# Reading a minibinder interface on a Bacteroides endoglycosidase

The binder covers a patch of helices and loops on its target, a putative secreted endoglycosidase from Bacteroides, where aromatic side chains lie among polar and charged ones. This 84-residue minibinder meets it mainly with its fourth strand and first helix. All structures and binding effects here are computed predictions, not measurements.

Target sequence: MCWRAGDIGDNLTPGGNDRENKKQFWGIVEGDEDSYLKAAEKYALAIVDTVNKYNADGFDYDIEDQGTLINASYPQRVEVFMQTLRREFDKTGKLLVADIPGGKAWLSYYNILSDEVVKSLDYIVWQTYEAGHSSLDDFFTGSGGVKSYHTKLFENVLRKSIVTATFERAVDKHYFTEQQTYHPACGIEHAGMGAYHIEYDYAGNPDYPAVRAAIAAQNPPIKN

Starting binder: GSLRFRRGGEDVIISYDLRQIGPDEWEVSMRKYRPGEDPDDDDDPDDPRRNRVVRLEADTREELLEKVRDAAKNFLDFIEELAR

Structure prediction before any mutation:
Amino acid sequence: MCWRAGDIGDNLTPGGNDRENKKQFWGIVEGDEDSYLKAAEKYALAIVDTVNKYNADGFDYDIEDQGTLINASYPQRVEVFMQTLRREFDKTGKLLVADIPGGKAWLSYYNILSDEVVKSLDYIVWQTYEAGHSSLDDFFTGSGGVKSYHTKLFENVLRKSIVTATFERAVDKHYFTEQQTYHPACGIEHAGMGAYHIEYDYAGNPDYPAVRAAIAAQNPPIKN
Amino acid sequence: GSLRFRRGGEDVIISYDLRQIGPDEWEVSMRKYRPGEDPDDDDDPDDPRRNRVVRLEADTREELLEKVRDAAKNFLDFIEELAR
Repeated sequence: MCWRAGDIGDNLTPGGNDRENKKQFWGIVEGDEDSYLKAAEKYALAIVDTVNKYNADGFDYDIEDQGTLINASYPQRVEVFMQTLRREFDKTGKLLVADIPGGKAWLSYYNILSDEVVKSLDYIVWQTYEAGHSSLDDFFTGSGGVKSYHTKLFENVLRKSIVTATFERAVDKHYFTEQQTYHPACGIEHAGMGAYHIEYDYAGNPDYPAVRAAIAAQNPPIKN
Repeated sequence: GSLRFRRGGEDVIISYDLRQIGPDEWEVSMRKYRPGEDPDDDDDPDDPRRNRVVRLEADTREELLEKVRDAAKNFLDFIEELAR
């Protein structure tokens, strides 16, 4: 099980996308870019220490609104952060996962990662909470979709892609059900599906019926 | 170059600059403004809600410009999504 931190991306630049605070980074009020790159490495090493201390299987970097805006402005900081995580996790066999908001609107902010960082990820979790079969195909291979931004790496990216639905709202359960049977029309199989959030499945349903159904759909019995 | 979009009953312009960074790789800088806005206004050039840099892969100029248009649309959709 990977340690996932939804707020860590925002911590790479204190104050997020606040224009008055955008020069701050981990208590550095003013500094040159080299100072911020060293702080990014130091922060990644603190995450590595936490993963090792709790014997987690890896780290899931949750790239969201404020972190996305700041990461897009300072791509070298993200590069140093991710490369430091990858370097240290290779020493201990830990997983490195990126968790990214779903939808084409966000894709222009995620391709700031170098090809080397993208290739190094074990999984990419797409927060495609409102997407069924045709919307997922459009997201991966449609105009302005994943393939448009990662053309040479598309097969690598798609094979490690996890699509995700939520149970937060009643309408979300429809997409969770559709994703259970999703097979990319392009013929390249993705890595599977995820759910946000397991606690939504157990409230009034102590045996996790939706999660159990998704596991069964993603792992069908071998037929002879 | 520039692209004009019709969004919510108003015109929006994405101006863009192309910089080749490899044989089939391009860095595209985009800036959003409305017609009649002074592009020299003292806006923060690092504001990611008004400016965006993307990397695109393309073998031909025609493919590149199609991807630039798609990236500009995605950028406008992103700004609008943040405004909600």

Mutated residues always belong to the binder, and the partners they touch belong to the target.

## 1. Leu56→Gly and Leu82→Met

Strand residue Leu56 rests against Tyr149, while helix residue Leu82 has no steady partner. How do glycine and methionine compare?

Result: The candidate ranks worse than the start. Met82 reaches Trp106, but Gly56 only grazes Asn111 and Tyr149. Uncovering the tyrosine ring probably costs more than methionine adds.

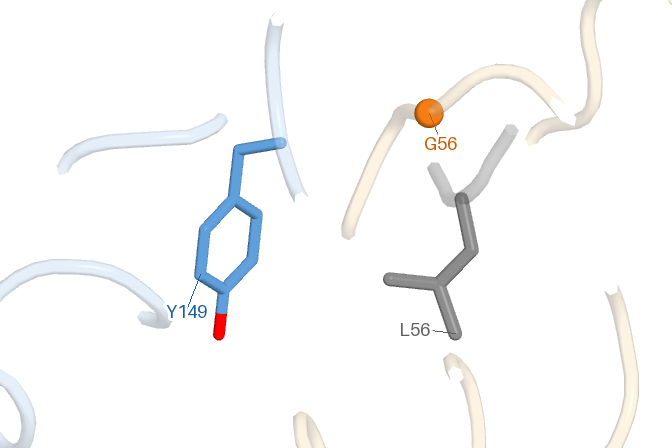
Leu56→Gly beside target Tyr149, with the old side chain gray, the new one orange and target residues blue. Each close-up shows one of several predicted models, with close polar atoms joined by dashes; the text counts only contacts that most of the models share.

## 2. Arg52→Gly and Glu57→Ile

On the strand, Arg52 hydrogen-bonds to Ser108 and touches Tyr109. Glu57 contacts Thr151 and bonds to the Lys152 backbone, close to the like-charged Asp115. What follows from replacing both?

Result: This pair ranks worse than the start. Gly52 has no lasting contact, and Ile57 merely leans on Lys152. The lost hydrogen bonds may outweigh any relief from charge repulsion.

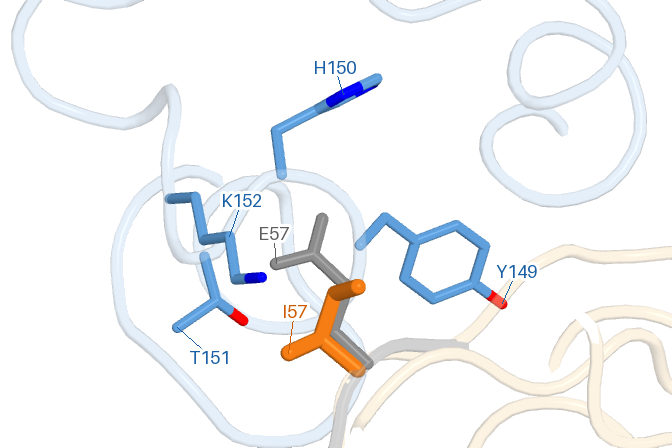
Glu57→Ile with target residues Tyr149 through Lys152.

## 3. Arg52→Thr and Glu57→Gln

Arg52 faces Ser108 and Tyr109, and Glu57 lies by Asp115, Thr151 and Lys152. How do neutral polar side chains fare?

Result: The candidate ranks better and becomes the best design so far, carrying both mutations forward. Thr52 hydrogen-bonds to the backbone of Ser108 and Tyr109. Gln57 bonds to Asp115 and the backbone of Thr151 and Lys152. Its amide plausibly turns repulsion into attraction, though neither mutation is tested alone.

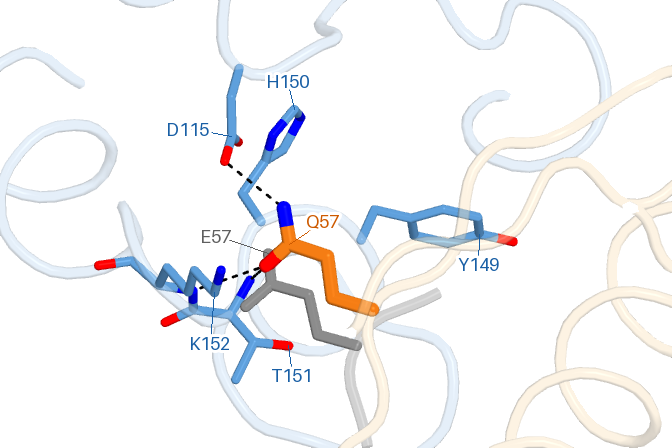
Glu57→Gln with target Asp115, Thr151 and Lys152.

## 4. Arg55→Gln and Phe78→Glu

Strand residue Arg55 now forms a salt bridge with Glu79, touches Pro75 and Ser114, and bonds through its backbone to Asn111. Helix residue Phe78 lies against Ala105, Trp106 and Tyr109. What happens when both change?

Result: It ranks far worse than the best design so far, with no reliable placement on the target. Removing the salt bridge or putting charge against aromatic rings could be responsible.

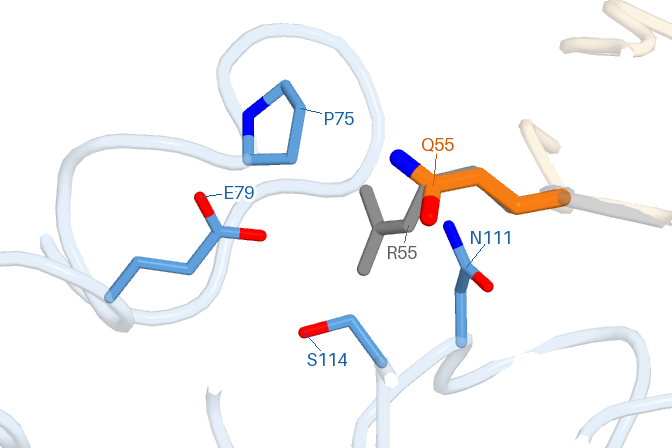
Arg55→Gln, overlaid on the earlier pose, with target Pro75, Glu79, Asn111 and Ser114.

## 5. Pro45→Asp and Asn74→Leu

Loop residue Pro45 brushes Ser73. Helix residue Asn74 hydrogen-bonds to Tyr149 and the backbone of Lys104 and Gly144. How do aspartate and leucine do?

Result: The ranking is far worse, and the binding arrangement is uncertain. Leucine's side chain cannot make the amide's hydrogen bonds, a likely cause, though the loop change may contribute.

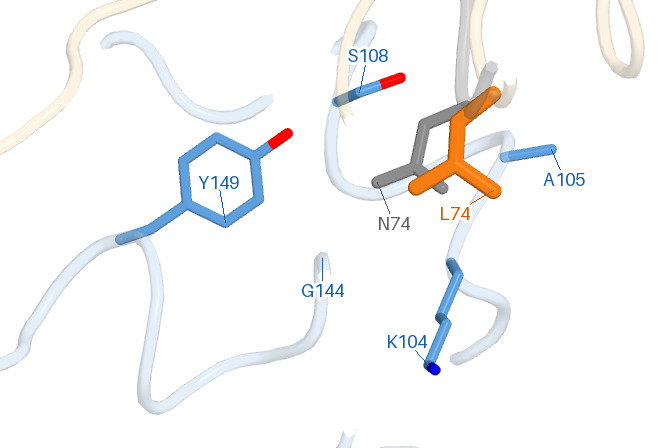
Asn74→Leu with target Lys104, Gly144 and Tyr149.

## 6. Leu56→Ile and Phe78→Gln

Leu56 covers Tyr149, and Phe78 meets Ala105, Trp106 and Tyr109. What comes of an isomer at one and an amide at the other?

Result: This candidate ranks far worse and finds no dependable pose. Glutamine lacks the broad nonpolar face that seems to suit this patch, and isoleucine's branching may also matter.

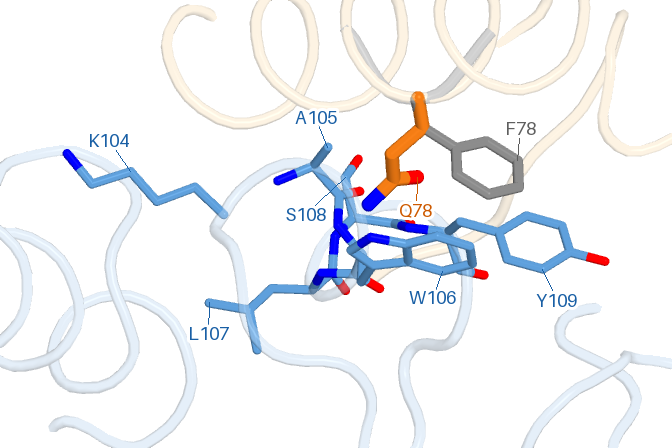
Phe78→Gln, overlaid on the earlier pose, with target Ala105, Trp106 and Tyr109.

## 7. Asp46→Tyr and Asn74→Glu

Loop residue Asp46 skims Asn71 and Ser73, while Asn74 links Lys104, Gly144 and Tyr149. How do two larger side chains compare?

Result: Together they rank far worse, leaving the binder's position unresolved. Glutamate is polar but, like leucine, cannot donate side-chain hydrogen bonds to backbone carbonyls. Tyrosine's share is unknown.

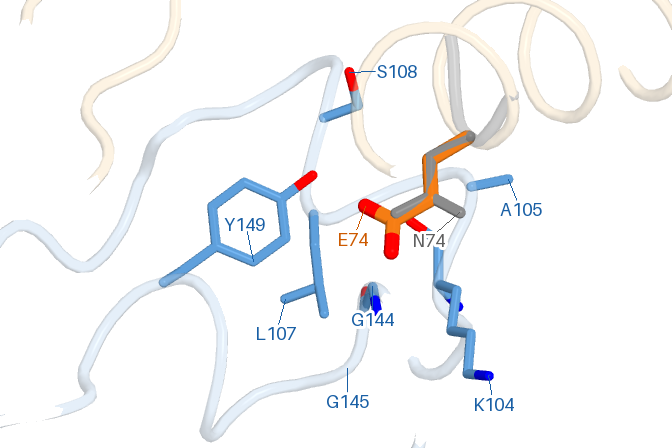
Asn74→Glu, overlaid on the earlier pose, with target Lys104, Gly144 and Tyr149.

## 8. Lys67→Glu and Phe78→Ser

Helix residue Lys67 hydrogen-bonds to Thr151 and the Ser148 backbone, and Phe78 spans Ala105, Trp106 and Tyr109. What do a reversed charge and a smaller side chain do?

Result: The candidate ranks far worse. Glu67 hardly reaches Ser148, and Ser78 keeps Ala105 and Trp106 but loses Tyr109. Both ends of the helix's contact surface appear to suffer.

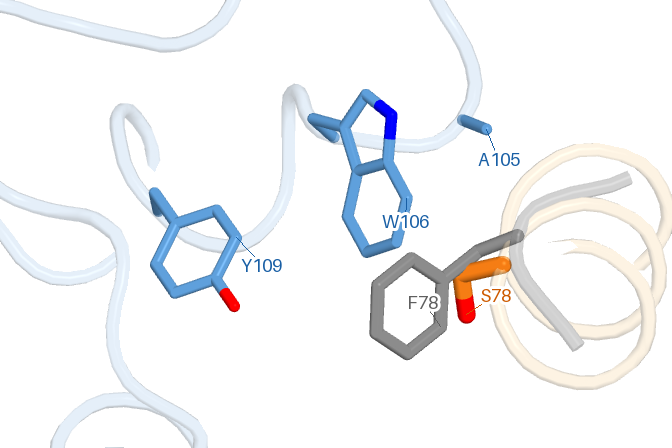
Phe78→Ser with target Ala105, Trp106 and Tyr109.

## 9. Leu56→Lys and Phe78→His

Leu56 sits against Tyr149, and Phe78 against Ala105, Trp106 and Tyr109. How do an amine and a different ring fare?

Result: Far worse is the ranking, with no trustworthy model of the complex. Histidine is smaller and more polar than phenylalanine, and lysine adds charge to a nonpolar contact. Either could explain it.

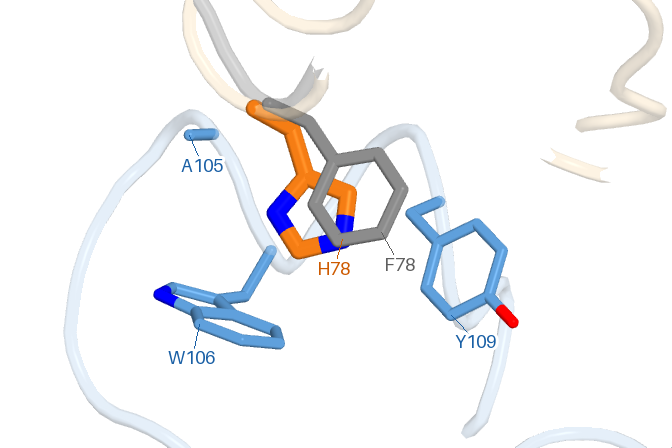
Phe78→His, overlaid on the earlier pose, with target Ala105, Trp106 and Tyr109.

## 10. Val53→Phe and Val54→Leu

On the strand, Val53 touches Ala72, and Val54 touches Ser108 and Tyr149. What does extra bulk do?

Result: It ranks worse. Phe53 adds Pro75 and Leu54 keeps valine's partners, while binder Ala71 loses a backbone hydrogen bond to Ser108. These contacts offer no clear explanation.

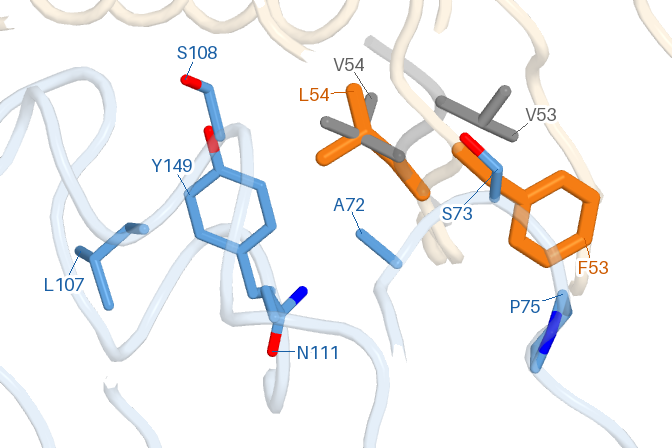
Val53→Phe and Val54→Leu with target Ala72, Pro75, Ser108 and Tyr149.

## 11. Val54→Ala and Asp70→Ala

Val54 meets Ser108 and Tyr149, and helix residue Asp70 lies along Ser143 and Gly144. What follows from trimming both?

Result: The pair ranks far worse, and no convincing pose emerges. Alanine may leave gaps at either site.

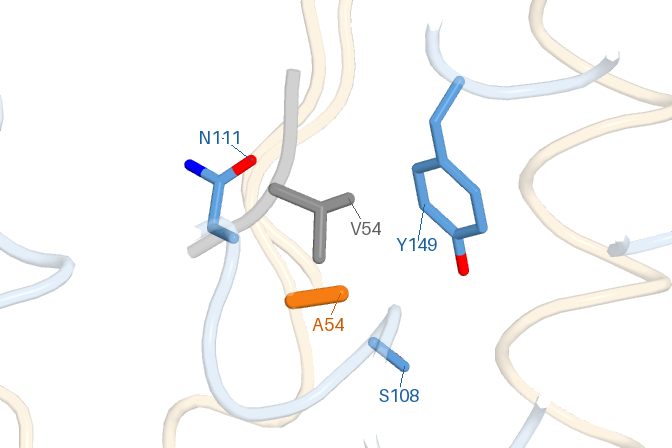
Val54→Ala, overlaid on the earlier pose, with target Ser108, Asn111 and Tyr149.

## 12. Lys67→Leu and Ala71→Glu

Lys67 bonds to Ser148 and Thr151, and helix residue Ala71 bonds through its backbone to Ser108. How does the helix respond to these replacements?

Result: This candidate ranks far worse and cannot be placed with confidence. Leu67, like glutamate there, lacks lysine's hydrogen-bond donor, and Glu71 may crowd a close approach.

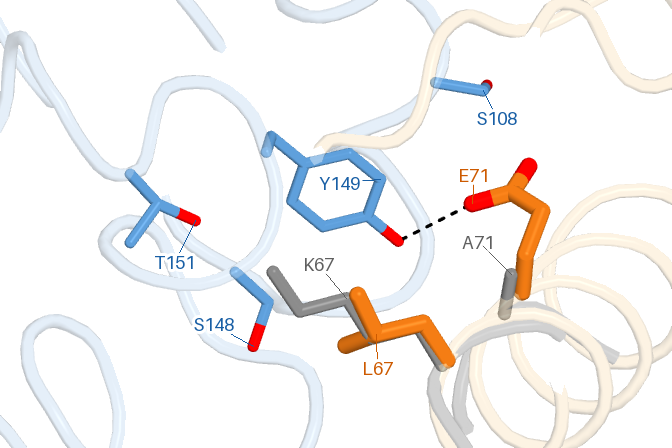
Ala71→Glu and Lys67→Leu with target Ser108, Ser148, Tyr149 and Thr151.

## 13. Pro48→Glu and Thr52→Gln

Loop residue Pro48 rests on Tyr109, and Thr52 bonds to the backbone of Ser108 and Tyr109. How do longer polar side chains compare?

Result: The candidate ranks better, so both mutations enter the best design so far. Glu48 only brushes Gln66 and Tyr109, while Gln52 lies against Ser108 and hydrogen-bonds to it. Binder Glu81 and Leu82 settle against Trp106 and Gln57 gains His150, although Arg55 loses its salt bridge and the strand's valines lose some contact. A small reseating may explain the gain, which cannot be assigned to one mutation.

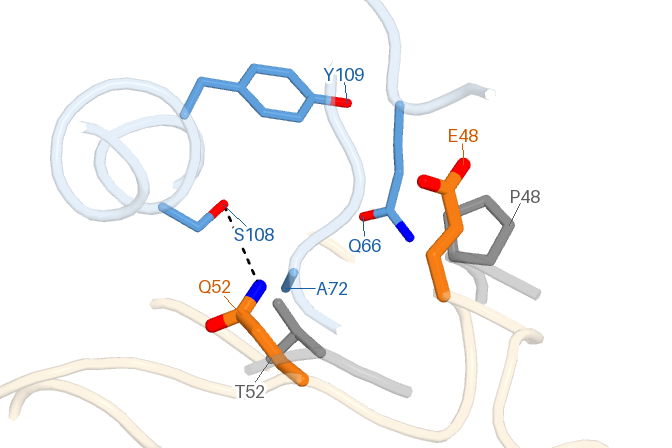
Thr52→Gln and Pro48→Glu with target Gln66, Ser108 and Tyr109.

## 14. Gln52→Glu and Ala71→Leu

Gln52 hydrogen-bonds to Ser108, and Ala71 now just grazes Tyr149. What do added charge and added bulk bring?

Result: They rank far worse than the best design so far, with no credible pose. Leucine may not fit at 71, or glutamate may be a poor substitute for the amide.

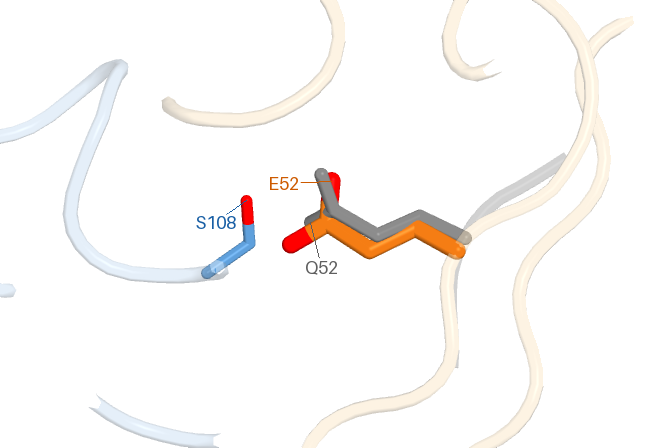
Gln52→Glu with target Ser108.

## 15. Gln57→Arg and Ala71→Tyr

Gln57 touches His150 and bonds to Asp115, Thr151 and Lys152, while Ala71 sits near Tyr149. How do arginine and tyrosine fare?

Result: The candidate ranks far worse, and its placement is uncertain. Arginine could pair with Asp115, but it might repel Lys152. Crowding by Tyr71 would fit the other enlargements at this position.

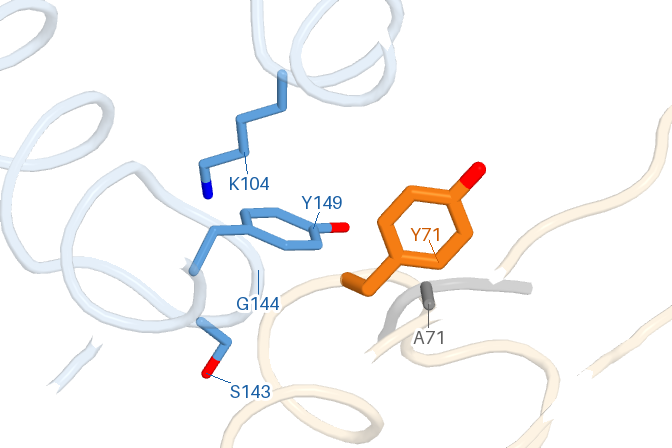
Ala71→Tyr, overlaid on the earlier pose, with target Lys104, Ser143, Gly144 and Tyr149.

## What this target wants from a binder

The overall best is candidate 13, carrying Pro48→Glu, Arg52→Gln and Glu57→Gln. It ranks far better than the start, and its interface is confidently predicted.

Final binder: GSLRFRRGGEDVIISYDLRQIGPDEWEVSMRKYRPGEDPDDDDDPDDERRNQVVRLQADTREELLEKVRDAAKNFLDFIEELAR

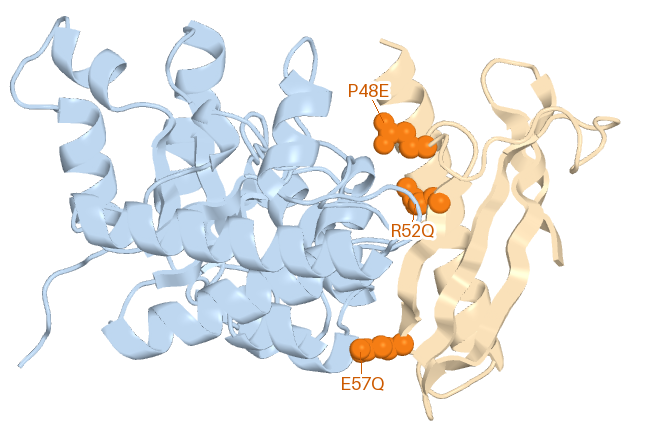
The final complex, with the target pale blue, the binder pale orange and side chains that differ from the start as orange spheres.

Because mutations come in pairs, each positional preference is an inference. On the binder's strand, the predictions favor neutral hydrogen-bonding side chains: glutamine at 52 for target Ser108, and at 57 for Asp115 and the Thr151 and Lys152 backbone. They also favor leucine at 56 against Tyr149 and keeping the valines at 53 and 54.

On the helix, they favor phenylalanine at 78 against target Ala105 and Trp106, asparagine at 74 linking Lys104, Gly144 and Tyr149, lysine at 67 for Thr151, and a small residue at 71. Binder Asp70 meets Ser143 and Gly144, Glu81 and Leu82 flank Trp106, and the unmutated Asp24 forms a salt bridge with Lys152.

The predictions argue against polar replacements at 78, losing the donors at 67 and 74, bulk at 71, glycine at 52 or 56, and negative charge beside target Asp115.